Sequence changes in a nanobody directed at a Polynucleobacter YceI-like protein

The target is the lipid/polyisoprenoid-binding YceI-like domain-containing protein from Polynucleobacter, with the sequence: MRNNVSFFRKGLVAILAMTLSASLYAVEYSSIDVAKSKITFTTKLMGSKLAGGFGKFSGKVSFNPDEPEKAKASLMIDIASFNAGGEELQEEAKGKDWFSTKLYPNAIFTSDAVKVTGPNSLEIHGSLAIKGKSLPVVIAAKYQTQGKQIIFDASFQLLRLDYGLGAGNWADTSAISNEVPVKVNLVLNQK

The starting binder, a nanobody numbered sequentially rather than by an antibody scheme, is: QVQLVESGGGLVQTGGSLRLSCAASGRTSGLKGMGWFRQAPGKEREFVSSINWSDGTTFYANSVKGRFTISRDNAKNTVYLQMNSLKAEDTAVYYCAATLIKLRGGPNEEFYAYWGQGTQVTVSS

Predicted complex (target, then binder):
Amino acid sequence: MRNNVSFFRKGLVAILAMTLSASLYAVEYSSIDVAKSKITFTTKLMGSKLAGGFGKFSGKVSFNPDEPEKAKASLMIDIASFNAGGEELQEEAKGKDWFSTKLYPNAIFTSDAVKVTGPNSLEIHGSLAIKGKSLPVVIAAKYQTQGKQIIFDASFQLLRLDYGLGAGNWADTSAISNEVPVKVNLVLNQK
Amino acid sequence: QVQLVESGGGLVQTGGSLRLSCAASGRTSGLKGMGWFRQAPGKEREFVSSINWSDGTTFYANSVKGRFTISRDNAKNTVYLQMNSLKAEDTAVYYCAATLIKLRGGPNEEFYAYWGQGTQVTVSS
């Protein structure tokens, strides 16, 4: 009887240890590697293709590949880090007809729901605030785990006029498209 | 939204002078600058000169520096190109163009939102 209780107690401890070890291996990705991450866009300016991006951004992300629908993300994009087409376009973009960066230095994305759409595929619902206006967005994303990092490839179409980006003569969509494809490559480190 | 009308082109002998004018009308309050481009037969359109509206800063192609002078009349929304010491290689269609972007240097054709129909300049010997 005492030997059977000792064996059962050793077996129970081993099971608990394995259960705790499994819990310690639950993986969460939360630290943005900004140097490996990109926020980019493309558009047409006067019929010519223009590509650009934002070089400074930060955020809080929580992602567990085992529970992807519980993911949360918020990103803050430094609008002054805008880079496209050289100094002339960058100065225009900072002005009141565009981003008005003195009044609105940051764009802010905040997620509110995540839906699984397939293997390593997500639909991220949230709000995007630009130039003082917050609008709902739906972002298609795919991810791939690479060791201690996870890489998200996400995209959506920004409708610039809904945010008041491009006032006056710039509202003419033949000069520059209303639709602006945005791509986000986000690299997260394991917690 | 902006119309540009060039005038002052024509036939002139080598060493002569012409003055081009370009009047802007319509929604002109957003204009940040105006300039001149030219296209000779069988060649790509090339930059000639431009001027910023707010500070009057001017830019010139190397091929016209010292011979051409751009000026403006903001009250009339008009730019002028004074062309002196004309050469056969100045023969081209001259286009007026206007930009919504403040110019900082080098001529970037894609910055010009509005274009005139062009005026012919012919320099004969």

All structures here are modelled, and every effect on binding is a prediction drawn from them rather than a measurement.

The first trial makes L100P in the binder's CDR3 loop, and this variant is predicted to bind far less tightly than the parent sequence, meaning the best design so far. L100 rests against N169 and W170 in a helix of the target, whereas the proline variant cannot be placed with confidence. Proline shortens the side chain and constrains the backbone, and either effect may unsettle the loop in this sequence context.

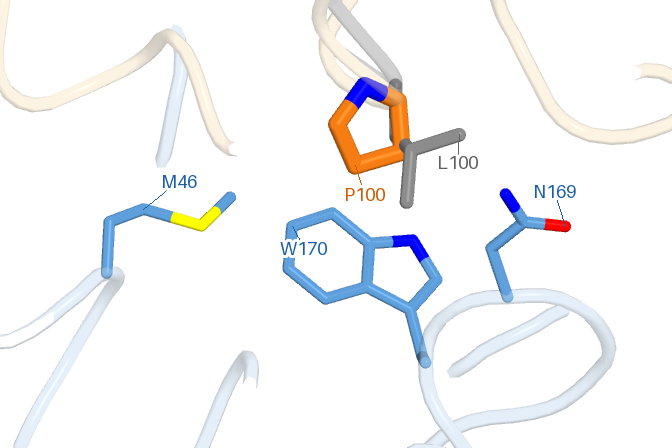
L100P beside target M46, N169 and W170, with the old side chain in gray, the new one in orange and target residues in blue. Each close-up shows one of several predicted models, with close polar atoms joined by dashes; the text follows the consensus of the predictions, so the two can differ.

The binder bearing Y114Q, also in CDR3, is predicted to underperform the parent sequence by a wide margin. Y114 forms a hydrogen bond with target N169, and with glutamine no reliable complex emerges. Glutamine can form hydrogen bonds too, but probably lacks the reach and rigidity of the tyrosine ring.

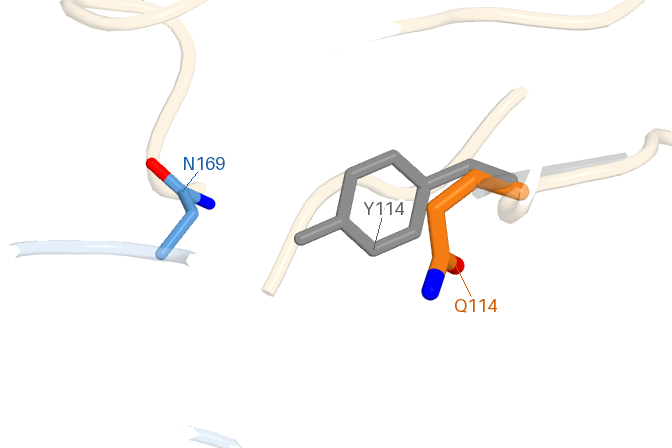
Y114Q beside target N169, with the variant laid onto the earlier design's pose.

If the binder undergoes L103Y, its complex with the target is expected to form much less readily. L103, in CDR3, only grazes target E88, yet the tyrosine variant has no dependable binding position. So marginal a contact does not explain so large a loss.

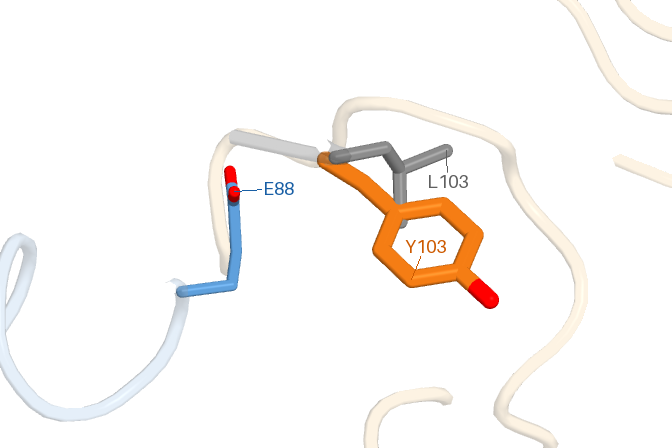
L103Y beside target E88.

A113L, in the same loop, is predicted to improve binding. Alanine contacts only M46, in a target loop, while leucine keeps that contact and extends to target W170 and A175. The longer aliphatic side chain appears to fill hydrophobic space that a methyl group leaves open. This variant becomes the parent sequence.

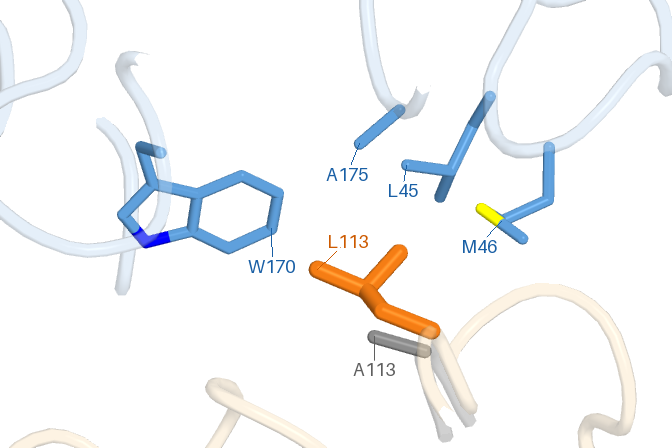
A113L with target L45, M46, W170 and A175.

Introducing Y114I sharply lowers predicted binding. The isoleucine side chain cannot reproduce the hydrogen bond from tyrosine to target N169, and the binder's placement becomes uncertain. Hydrophobic bulk alone seems insufficient at this position.

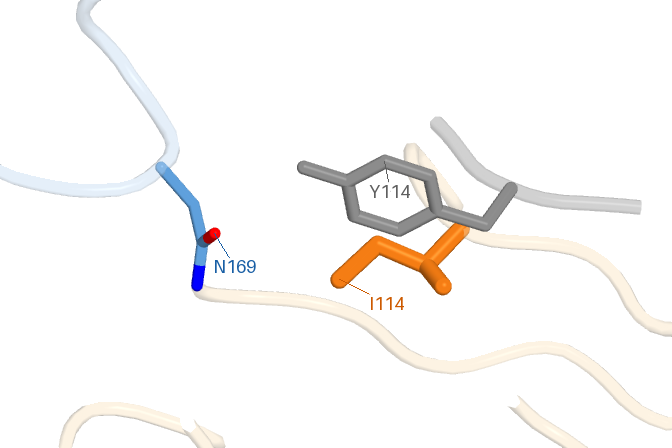
Y114I beside target N169.

With the CDR3 changes L100F and Y112R made together, predicted binding suffers. In the parent sequence, L100 lies against target N169 and W170, and Y112 brushes target M46. The variant sits differently on the target, and neither new side chain holds a consistent contact. The larger ring, the added positive charge or both may be responsible.

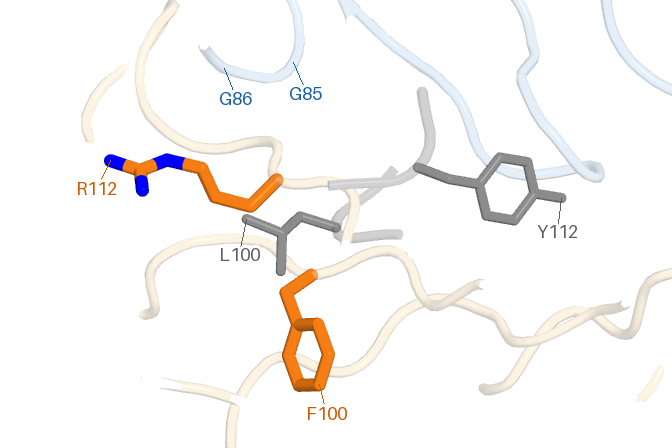
L100F and Y112R with target G85 and G86, the old binder being laid onto the new pose.

The variant combining L100W and R104N is predicted to bind far less tightly than the parent sequence. R104, also in CDR3, lies along target E87 and E88, an acidic stretch of helix that suits a long, positive side chain. Asparagine gives up both length and charge, while tryptophan may crowd target N169 and W170, where leucine fits. No trustworthy complex is obtained, and the two effects cannot be separated.

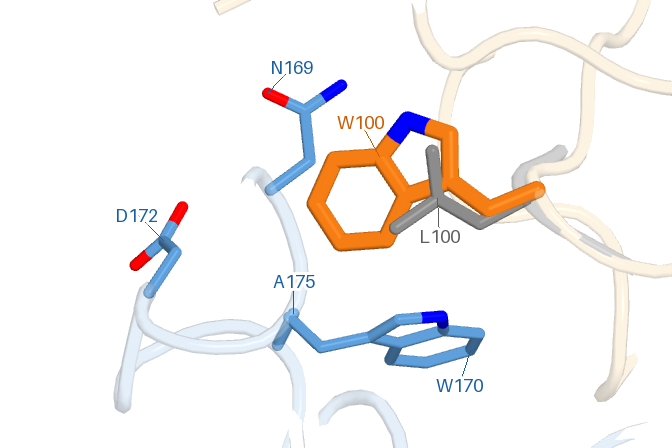
L100W with target N169, W170, D172 and A175.

The binder bearing Y114E falls far below the parent sequence in the predictions. The tyrosine that hydrogen bonds to target N169 gives way to a shorter, negatively charged side chain, and no clear binding position remains. Since neutral glutamine also fares badly, the loss of tyrosine is a likelier cause than the charge.

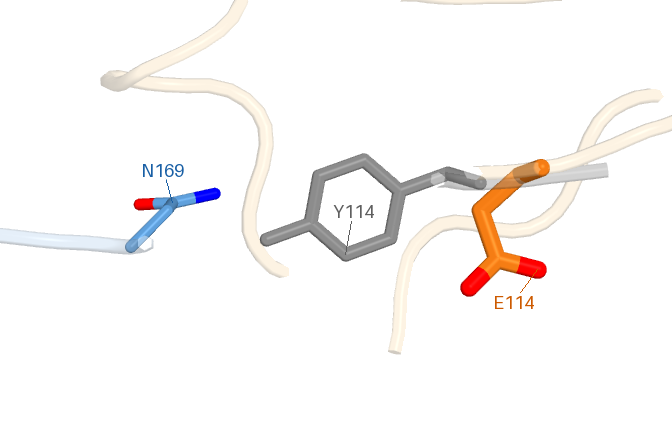
Y114E beside target N169.

If the binder undergoes Y112W, the complex is expected to form less readily. Tyrosine and tryptophan alike make only glancing contact with target M46, so the larger ring finds no new partner. The contacts leave the decline unexplained.

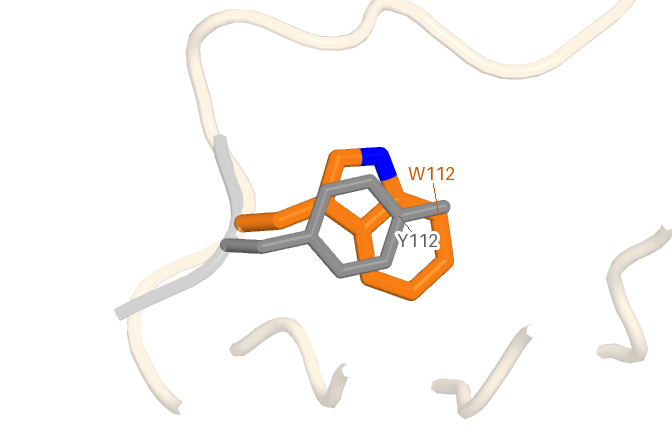
Y112W, with no target residue near enough to be drawn.

Y114A probably impairs binding severely, according to the model. Alanine removes both the ring and the hydroxyl that reaches target N169, and the binder no longer docks convincingly. A side chain this small is unlikely to clash, which suggests that tyrosine makes a real contribution of its own.

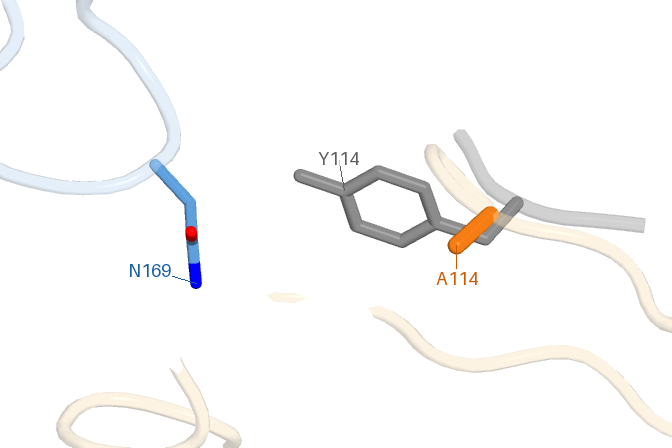
Y114A beside target N169.

Introducing L100N is predicted to lower binding greatly. Asparagine is close to leucine in size, but puts a polar amide where a hydrocarbon meets target N169 and W170, and the resulting complex is poorly defined. The surface around the target's tryptophan plausibly prefers a nonpolar partner.

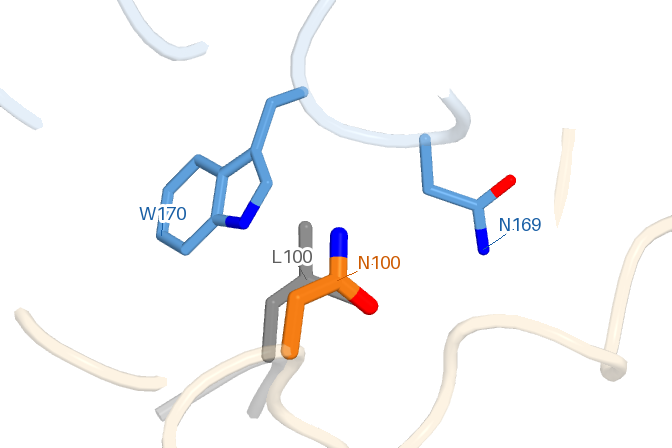
L100N with target N169 and W170.

When I101Y and F111N are combined, predicted binding suffers heavily. Both original CDR3 residues press on the target helix at E88 and L89, and I101 also reaches target W170. The variant cannot be positioned reliably. Tyrosine may be too large for position 101, and asparagine removes an aromatic surface from beside target L89, but the trial isolates neither change.

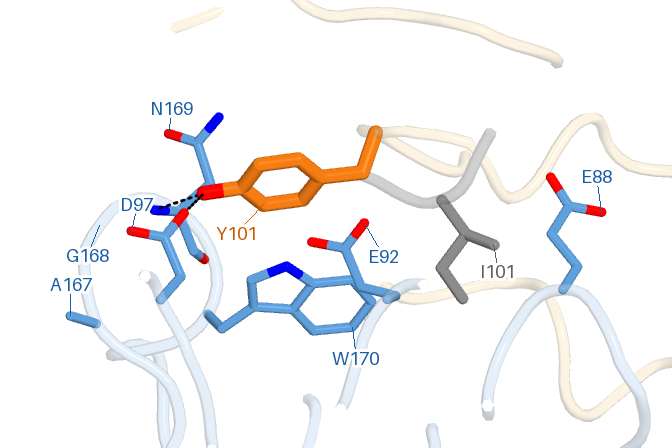
I101Y with target E88, E92, D97, N169 and W170 among the surrounding residues.

The L100V variant is predicted to bind much less tightly than the parent sequence. Leucine's packing against target N169 and W170 gives way to an uncertain complex, although valine is also aliphatic. Valine is shorter and branches next to the backbone, so side-chain shape or loop conformation seems to matter in addition to hydrophobicity.

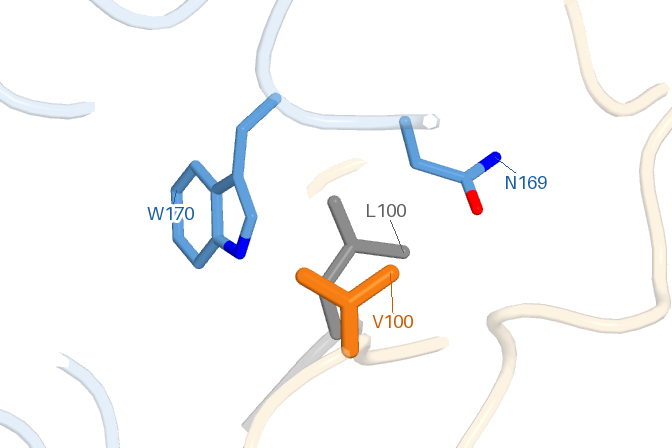
L100V with target N169 and W170.

The binder bearing L113Y is predicted to underperform the parent sequence. Tyrosine retains leucine's contacts with target M46 and A175, adds S174, and forms hydrogen bonds to D172 and the backbone of A175. Binder G30 also gains a backbone hydrogen bond to target N169. However, position 113 no longer touches target W170. Alanine lacks that contact too, so nonpolar packing on the tryptophan may be worth more than new hydrogen bonds, which must compete with water.

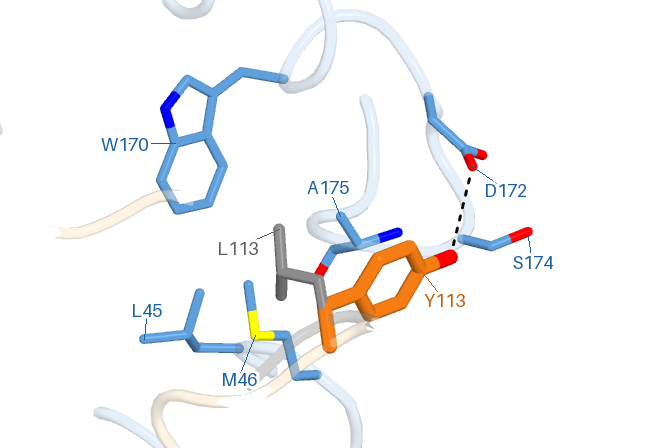
L113Y with target L45, M46, W170, D172, S174 and A175.

If the binder undergoes both L100G and Y114L, the complex is expected to form far less readily. Glycine removes the side chain that covers target N169 and W170, leucine cannot supply tyrosine's hydrogen bond to N169, and no credible arrangement is found. Earlier single changes at both positions suggest that either could be damaging. The parent sequence still carries only A113L.

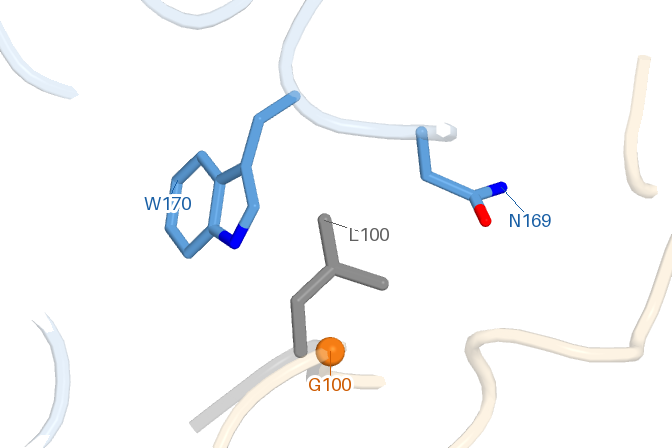
L100G with target N169 and W170, the variant being laid onto the earlier design's pose.

F111Y probably improves binding, as modelled. The ring stays against target E88 and L89, and the added hydroxyl forms a hydrogen bond to the backbone of target G86, in the loop just before that helix. The benefit plausibly comes from gaining a polar interaction while keeping the existing packing. The change is carried forward.

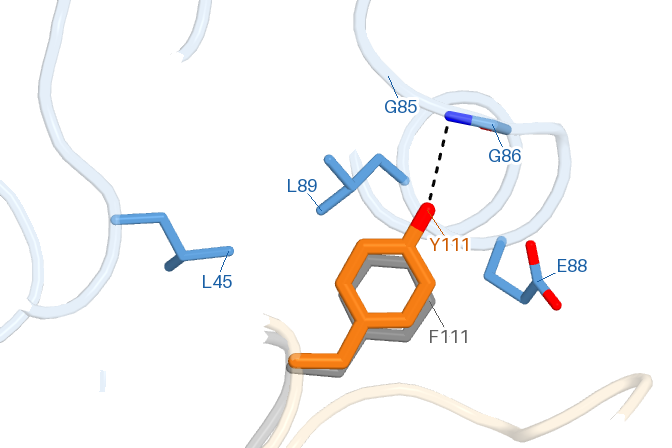
F111Y with target L45, G85, G86, E88 and L89.

Introducing I101L raises predicted binding. Leucine preserves isoleucine's contacts with target E88, L89 and W170 and also reaches E92, while binder R104 gains a backbone hydrogen bond to target E88. The two side chains are isomers, so moving the branch away from the backbone probably gives a better fit against the helix. I101L joins the parent sequence.

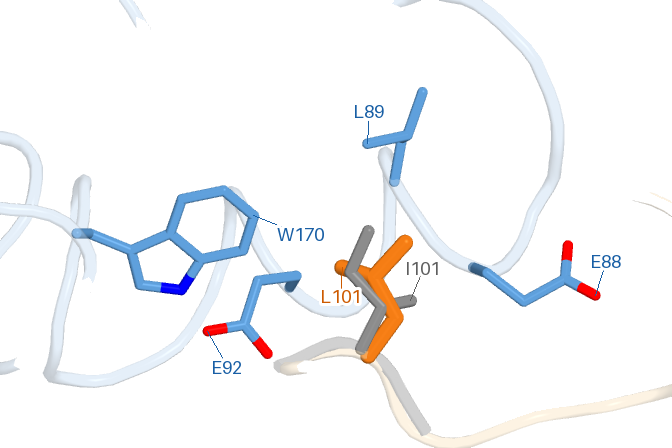
I101L with target E88, L89, E92 and W170.

With L100P and E110Y made together, predicted binding improves, and both changes are kept. Proline sits against target N169 and W170, as leucine does. E110, in CDR3, only skims target L45 and S48, whereas tyrosine settles onto M46 and S48, where a ring may suit the methionine better than a carboxylate does. Packing on target N169 is also gained by binder Y114 and lost by R27 of CDR1. L100P alone is strongly unfavorable in the starting design, so its effect seems to depend on E110Y, on the changes already adopted, or on both. Neither member of the pair can be credited separately.

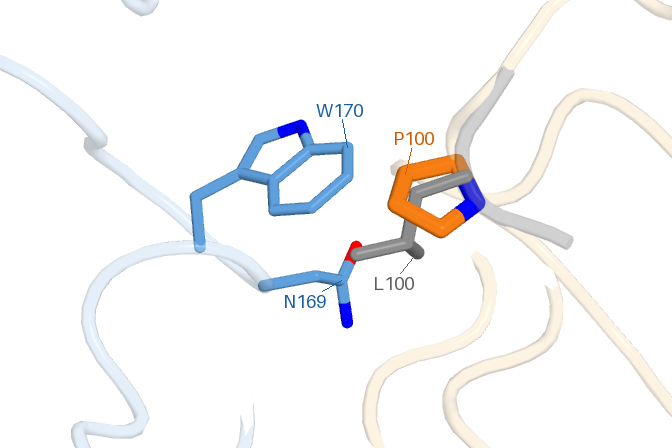
L100P with target N169 and W170.

The best design overall carries L100P, I101L, E110Y, F111Y and A113L. Its interface is modelled with confidence, and it is predicted to bind far better than the starting nanobody. Its sequence is: QVQLVESGGGLVQTGGSLRLSCAASGRTSGLKGMGWFRQAPGKEREFVSSINWSDGTTFYANSVKGRFTISRDNAKNTVYLQMNSLKAEDTAVYYCAATPLKLRGGPNEYYYLYWGQGTQVTVSS

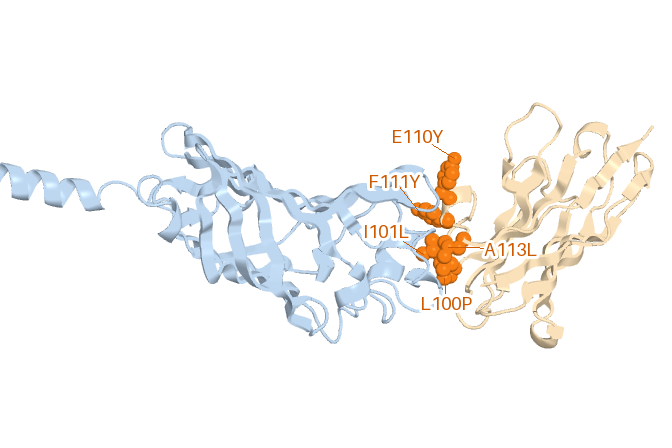
The whole final complex, with the target in pale blue, the binder in pale orange and side chains that differ from the start as orange spheres.

The predictions favor a binder whose CDR3 covers target M46, L89 and W170 with closely fitting nonpolar surfaces. Leucine is preferred at binder positions 101 and 113, both of which reach W170. Tyrosine is favored at 111, although in the final complex it lies against target L45, E88 and L89 without the hydrogen bond to G86. Position 114 calls for tyrosine, which hydrogen bonds to target N169 and outperforms every replacement tried. Position 100 takes leucine, or proline in the final setting with Y110. Around this core, the modelled binder has salt bridges from K32 to target E92 and from R104 to target E91, and a backbone hydrogen bond from R27 to target N169, though none is tested in isolation.

The predictions disfavor replacing Y114, placing valine or asparagine at 100, and enlarging the peripheral binder residues with L103Y or Y112W. Phenylalanine, tryptophan and glycine at 100 appear only in unfavorable pairs. Added hydrogen bonds accompany a gain where existing packing is kept, as at 111, and a loss where contact with target W170 is given up, as at 113.